# Design review of a minibinder against GrpE

The target was protein GrpE from Candidatus Uhrbacteria, or possibly one domain of it.

Target sequence: MTDANDEVVSDGTVNDEGAGSAVNGGRPTLEEQNAEYLAGWKRALADYENLQKRNSEARDDDRRRVRINMAQELLPVVDNFDQAIKFAPTEVPDNLKSWFAGIQHIARQFEEVLKSLGVEPIKAVGEAFNPNIHESGGSKFDESKPEHEVIEELIKGWKLGEIVLRPSKVIVNEK

Starting binder sequence: SDLLESLLRLARRLRRVRDDDDDDDGLSDDFIERIRNPIGPFVEEIMERFDDSGDPEARRLIRRIMRLL

Predicted structure:
Amino acid sequence: MTDANDEVVSDGTVNDEGAGSAVNGGRPTLEEQNAEYLAGWKRALADYENLQKRNSEARDDDRRRVRINMAQELLPVVDNFDQAIKFAPTEVPDNLKSWFAGIQHIARQFEEVLKSLGVEPIKAVGEAFNPNIHESGGSKFDESKPEHEVIEELIKGWKLGEIVLRPSKVIVNEK
Amino acid sequence: SDLLESLLRLARRLRRVRDDDDDDDGLSDDFIERIRNPIGPFVEEIMERFDDSGDPEARRLIRRIMRLL
Repeated sequence: MTDANDEVVSDGTVNDEGAGSAVNGGRPTLEEQNAEYLAGWKRALADYENLQKRNSEARDDDRRRVRINMAQELLPVVDNFDQAIKFAPTEVPDNLKSWFAGIQHIARQFEEVLKSLGVEPIKAVGEAFNPNIHESGGSKFDESKPEHEVIEELIKGWKLGEIVLRPSKVIVNEK
Repeated sequence: SDLLESLLRLARRLRRVRDDDDDDDGLSDDFIERIRNPIGPFVEEIMERFDDSGDPEARRLIRRIMRLL
């Protein structure tokens, strides 16, 4: 079935040699129209694929932000467990031994959660002070160590890959 | 104590994430459970000690945490 848009056969050139005349200011040939539609189709597919890629990247970024925020909310809990363990009596009374063991067990579980997220402690003592990952909490002078070396860690720092969740609070050697 | 208050704050956050029907937050159920799992056993142990110690503020915080879990 043909929609002879023009039954005009008046010029076996019905726009014909001039039929390719869409390029030359006339009506496009069927072949030229098909090429145009194919190009449009390919462009639409490329646009769709690019949109899907951008959406996937945005979702990955959002998931990363949510994980980072959750890890940062865990840090006060880990700090408080560390404090409870650090300031425990040297000898724990017998009636509290299982409770203290439970504290240590839970502290390890929270640290394993951090590790499972890829969150690692920042290396501090023995490293050169780096303001991107360390925060100075003071200085001391130790003649036996290099200037600007971290000589003491006051509060643990944590990182996720290259992202610093919290810098280590440290004492730096200053001469 | 600061530890119980930190846990309460965390439990509230975990509850909010669980109640959120928007799966775009990027937290899987497995991830949430890894964070939540240590809290229950810890609070239960404190609750056992609480019967002996009688600290009312700790008791109140523990009850609030348990309701959120």

All complex structures were predicted, and effects on binding were computed from them rather than measured.

## The inner faces of the two helices

The first variant, L14V in binder helix 1, was predicted to impair binding relative to the starting design. Leu14 had only grazed the target's Met70, so direct contact explained little, and the variant could not be placed reliably on the target. Valine is shorter and less suited to a helix, either of which may have mattered.

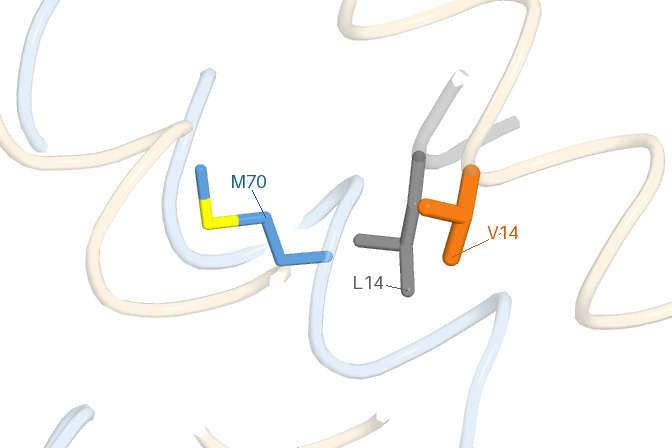
L14V beside target Met70, with the old side chain in gray, the new one in orange and the target residue in blue. These views use one predicted model apiece and draw its polar contacts as dashes; the text follows the consensus of the predictions, so the two can differ.

With F31Y and I35R together in helix 2, computed binding went down sharply. Binder Phe31 had rested against target Met70 and Leu117, and Ile35 against Met70, Leu74 and Val113. The new complex was uncertain. A charged arginine in this nonpolar patch was a plausible cause, although its effect could not be separated from the tyrosine's.

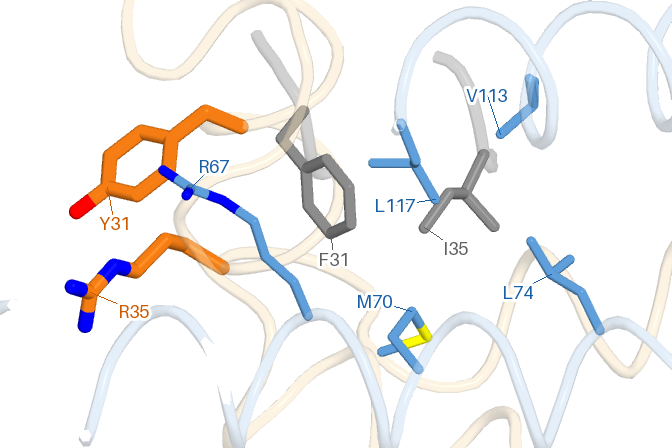
F31Y and I35R overlaid on the earlier pose, with target Arg67, Met70, Leu74, Val113 and Leu117.

Combining S6F in helix 1 with L27W in the loop was predicted to impair binding severely. Binder Ser6 had fitted against target Pro76 and Val77 while hydrogen bonding to Asn80, and Leu27 had met target Val66. No dependable binding mode emerged. Phenylalanine cannot make serine's side-chain hydrogen bond, and either new ring may have been too bulky.

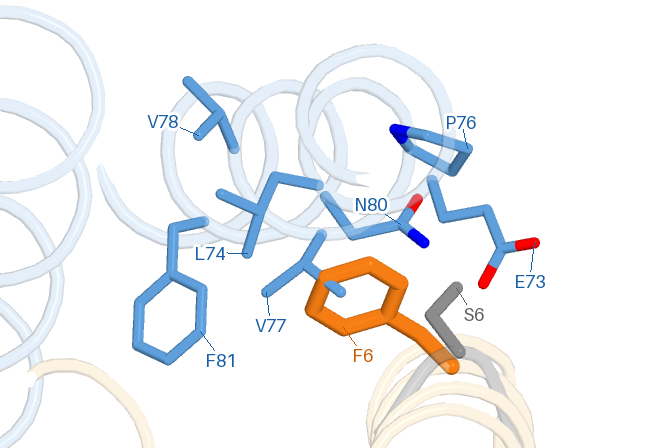
S6F overlaid on the earlier pose, among target Glu73, Leu74, Pro76, Val77, Val78, Asn80 and Phe81.

The pair L14H and F31Y lowered computed binding greatly. Both substitutions added polarity near target Met70, where hydrophobic side chains had been, and burying those polar groups may have been costly. With no trustworthy model of the complex, and F31Y never tried alone, neither could be singled out.

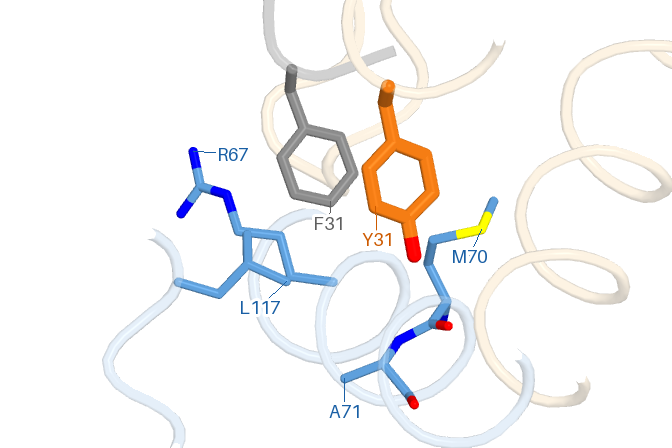
F31Y overlaid on the earlier pose, near target Arg67, Met70, Ala71 and Leu117.

## The Trp99 end and the central hydrophobic surface

D19E in helix 1 and R49M in helix 2 left computed binding essentially unchanged. Binder position 19 had no lasting target contact with either side chain. Met49 gave up arginine's hydrogen bonds to target Ser98 and the Asn95 backbone but stayed against Trp99, while binder Pro38 lost touch with target Ile106. This suggested that those hydrogen bonds were dispensable. Neither substitution was kept.

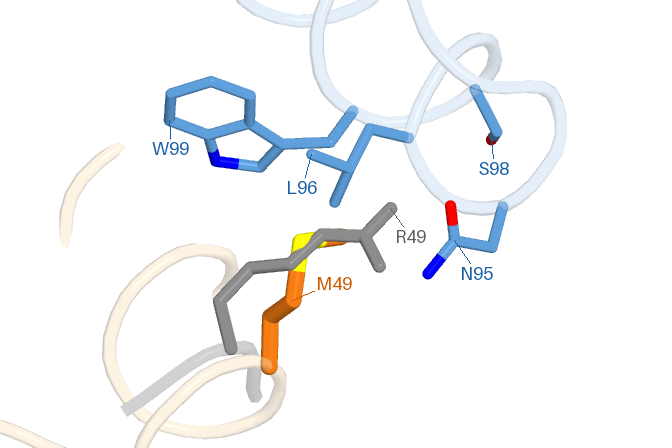
R49M with target Asn95, Leu96, Ser98 and Trp99.

On its own, L10I in helix 1 was predicted to impair binding. Leu10 had nestled among the target's Leu74, Val77 and Phe110, and the variant's placement was unclear. Isoleucine has the same size and similar hydrophobicity but branches nearer the backbone, so the site appeared sensitive to shape.

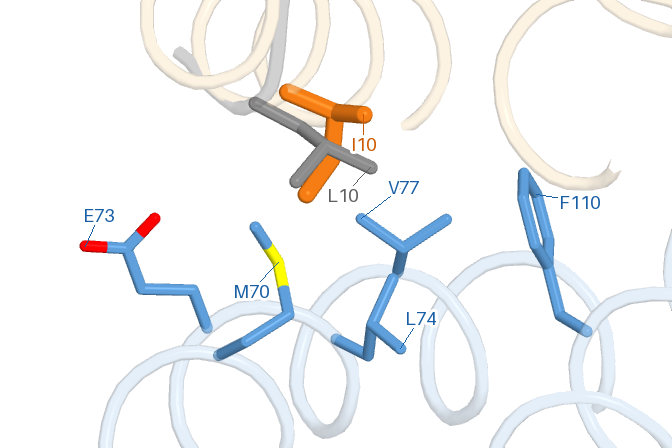
L10I among target Met70, Glu73, Leu74, Val77 and Phe110.

Computed binding went down when R13I in helix 1 was paired with F42A in helix 2. Binder Arg13 had lain along target Met70 and Glu73, and Phe42 had covered Phe81, Ile103 and Ile106. The new contacts could not be modelled reliably. Alanine probably left a hydrophobic gap, and isoleucine removed a positive charge beside Glu73, so either could have contributed.

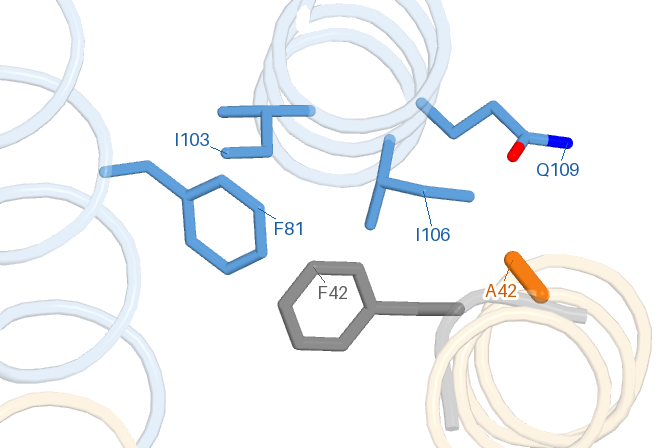
F42A overlaid on the earlier pose, facing target Phe81, Ile103, Ile106 and Gln109.

A variant carrying L10K and, in helix 2, P38N showed a large fall in computed binding. Leu10 had occupied the target's Leu74, Val77 and Phe110 patch, while Pro38 had touched target Ile106 and Gln109. The prediction settled on no convincing arrangement. Burying a lysine at position 10 seemed the likelier problem, though P38N was not tested separately.

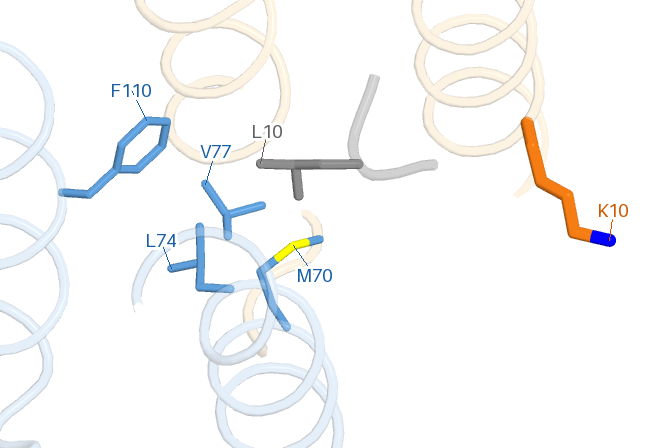
L10K overlaid on the earlier pose, with target Met70, Leu74, Val77 and Phe110.

## The edges near Glu73, Trp99 and Ser116

R13K, made like all the preceding variants on the starting design, was predicted to improve binding greatly. Lys13 retained the contacts with target Met70 and Glu73 and added a hydrogen bond to Asn69. Elsewhere, binder Arg9 formed a salt bridge with Glu73, and binder Leu27 reached Met70. The slimmer lysine may have let this edge settle more closely while preserving its positive charge. This variant became the best design so far.

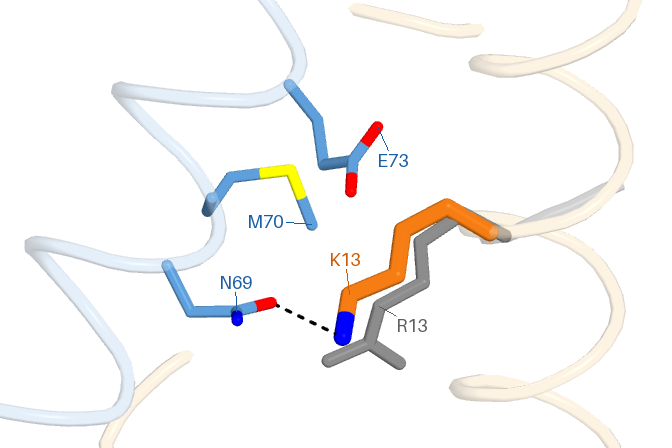
R13K beside target Asn69, Met70 and Glu73.

Adding R49Y to that design sent computed binding steeply down. Arg49 had hydrogen bonded to the target's Asn95 backbone and leaned on Trp99. Tyrosine met Leu96 instead, and binder Phe50 also lost its contact with Trp99. Since the tolerated methionine had stayed against Trp99, the loss of packing around this ring was the likeliest explanation. Arg49 was retained.

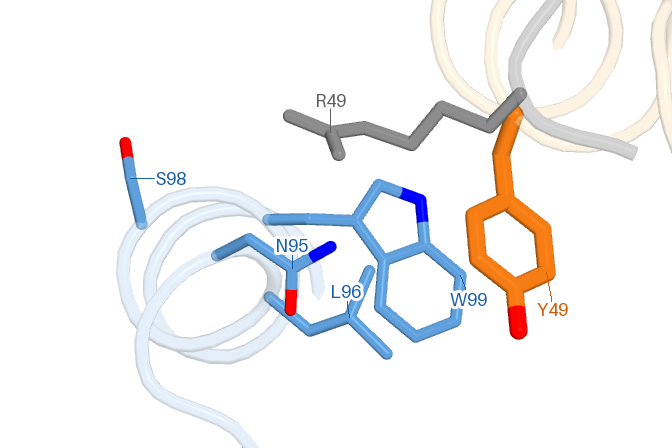
R49Y with target Asn95, Leu96, Ser98 and Trp99.

With D2P at the start of helix 1 and I46M in helix 2, computed binding went up. Pro2 preserved the backbone hydrogen bond to target Asn80, and Met46 lay against target Trp99, which isoleucine had only brushed. Methionine's longer reach may have helped, as may proline's suitability for a helix's first turn. Their contributions were not separated, and both joined R13K in the best design so far.

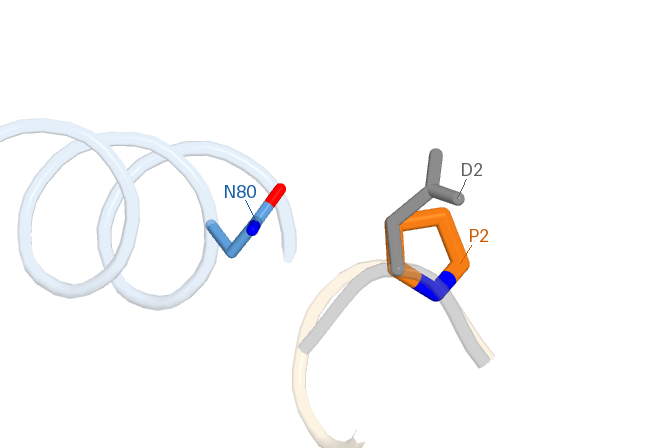
D2P next to target Asn80.

The helix 2 substitutions F31Q and P38L were together predicted to improve binding. Phe31, by then against target Val113 and Leu117, gave way to a glutamine that hydrogen bonded to both the backbone and side chain of Ser116. Leu38 kept proline's contact with target Gln109 and exchanged Ile106 for Phe110.

The rest of the interface shifted too. Binder Leu10 gained contacts with target Glu73 and Phe110, and Lys13 now rested against Asn69 without the hydrogen bond. Binder Asp25 and Ile35 drew away from target Val66 and Leu74, respectively. Flexible glutamine may have found a polar partner that tyrosine could not, and replacing proline may have steadied the helix, but neither effect was isolated. Both substitutions were carried forward.

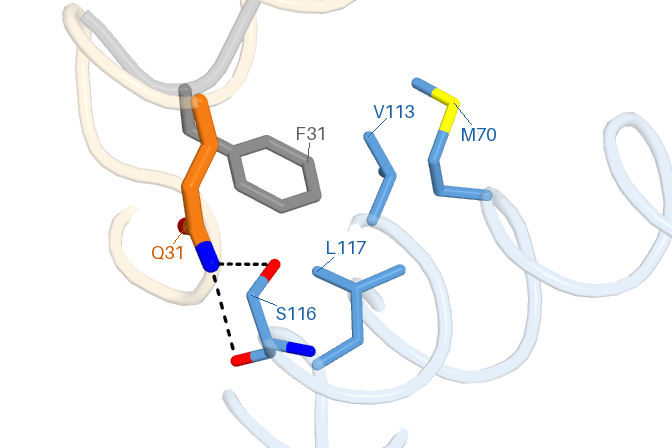
F31Q with target Met70, Val113, Ser116 and Leu117.

## The connecting loop and the helix flanks

The loop substitutions D21G and D25S made no appreciable difference to computed binding against the best design so far. Position 21 had no stable target contact, and position 25 swapped a glancing contact with target Arg63 for equally faint ones with Val66 and Met70. Binder Leu27 and Ile35 gained hydrophobic contacts while Leu10, Lys13 and Leu14 lost some packing, changes that may have cancelled out. The pair was not adopted.

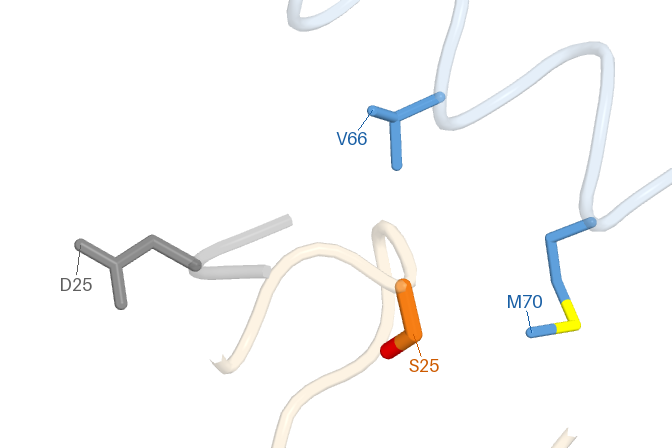
D25S near target Val66 and Met70, with the old binder overlaid on the new pose.

P41A in helix 2 was predicted to be neutral for binding. Alanine reached target Ile106, where proline had made no consistent contact. Binder Leu7 gained target Phe110, Phe42 gained Ile103, and Glu45 made a backbone hydrogen bond to Trp99. However, binder Phe42 and Met46 both came away from Trp99, so the contacts seemed merely redistributed. Pro41 stayed.

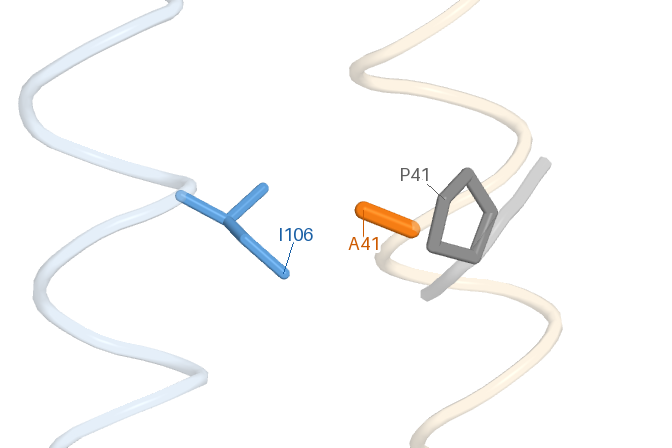
P41A beside target Ile106.

Computed binding held level with V17M in helix 1 and D25S in the loop. Met17 engaged target Met70 more fully than valine had, while Ser25 only skimmed Arg63 and Val66. Binder Leu27 picked up target Arg67 and Leu117, but Leu14 and Ile35 lost Met70, and Leu10 lost Glu73. The new methionine may simply have displaced other partners of Met70, and the variant was set aside.

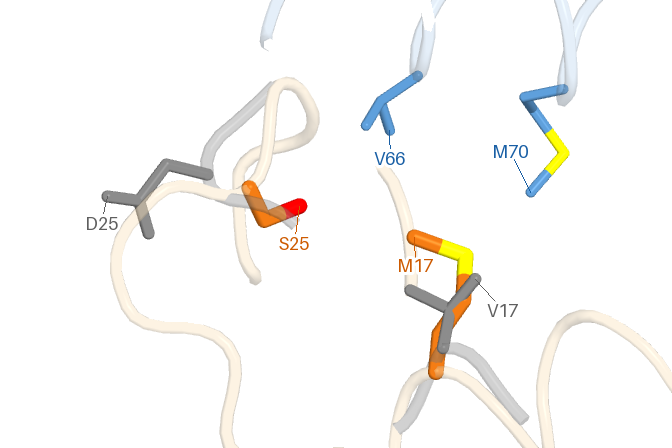
V17M and D25S with target Val66 and Met70.

D25S alone left predicted binding about the same and was not kept. Serine lightly brushed target Arg63 and Val66, much as aspartate had brushed Arg63, and binder Leu14 slipped off target Met70. The negative charge at this loop position apparently contributed little.

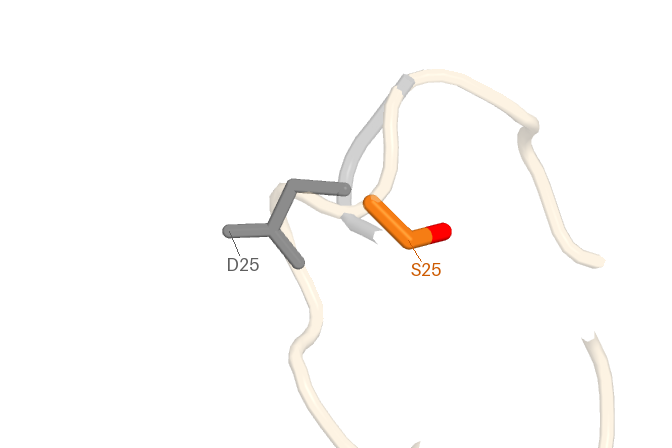
D25S, with no target residue near enough to be drawn.

D21G alone had no clear effect on computed binding and was also left out. Neither aspartate nor glycine made a persistent target contact, consistent with this part of the loop lying outside the interface.

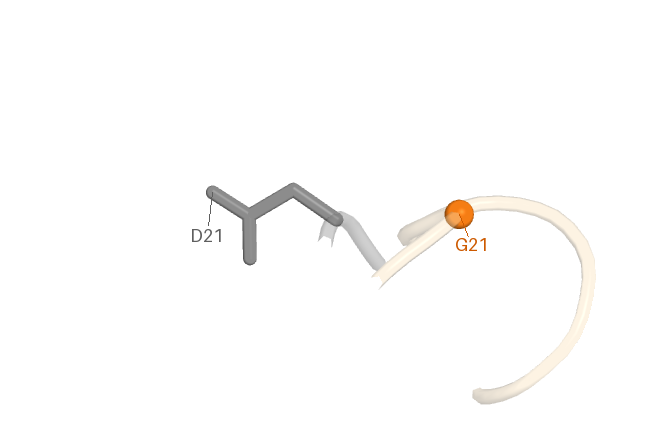
D21G, with no target residue within drawing range.

## The interface as a whole

The best design overall carried D2P, R13K, F31Q, P38L and I46M. It was predicted to bind far better than the starting design, and its interface was modelled with confidence.

Final binder sequence: SPLLESLLRLARKLRRVRDDDDDDDGLSDDQIERIRNLIGPFVEEMMERFDDSGDPEARRLIRRIMRLL

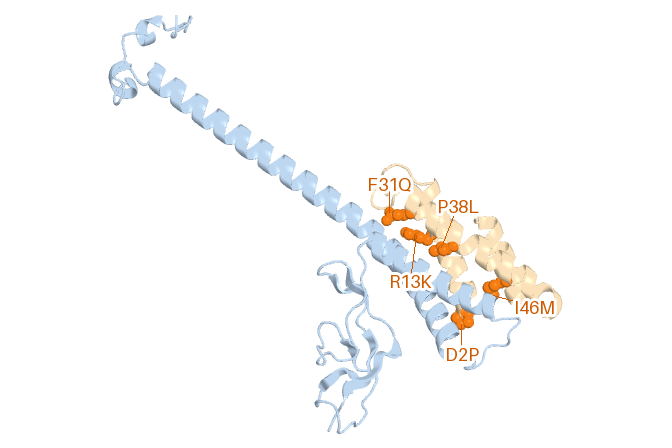
The final complex, with the target in pale blue, the binder in pale orange and side chains that differ from the start as orange spheres.

The predictions favored two helices covering the target's hydrophobic surface from Met70 to Trp99. At the centre, they favored leucine at binder position 10 against Leu74, Val77 and Phe110, isoleucine at 35 against Met70 and Val113, and a large hydrophobic side chain such as Phe42 against Phe81, Trp99 and Ile106. Binder Leu14 and Leu27 added cover for Met70, while Glu45, Met46, Arg49 and Phe50 gathered around Trp99. Position 49 accepted a long, flexible side chain, whether charged or not.

At the edges, the clearest predicted gain came from lysine at binder position 13, beside target Asn69 and Glu73. Small, polar Ser6 remained bonded to target Asn80. Gln31, bonded to target Ser116, was favored together with Leu38, and Pro2 together with Met46, but each was tested only as part of its pair. The substitutions tried at 17, 19, 21, 25 and 41 offered no predicted benefit.

The predictions argued against β-branched residues at binder positions 10 and 14 and against tyrosine at 49. On the weaker evidence of paired substitutions, they also argued against charge at 10 or 35, bulky rings at 6 or 27, tyrosine at 31 and a small side chain at 42.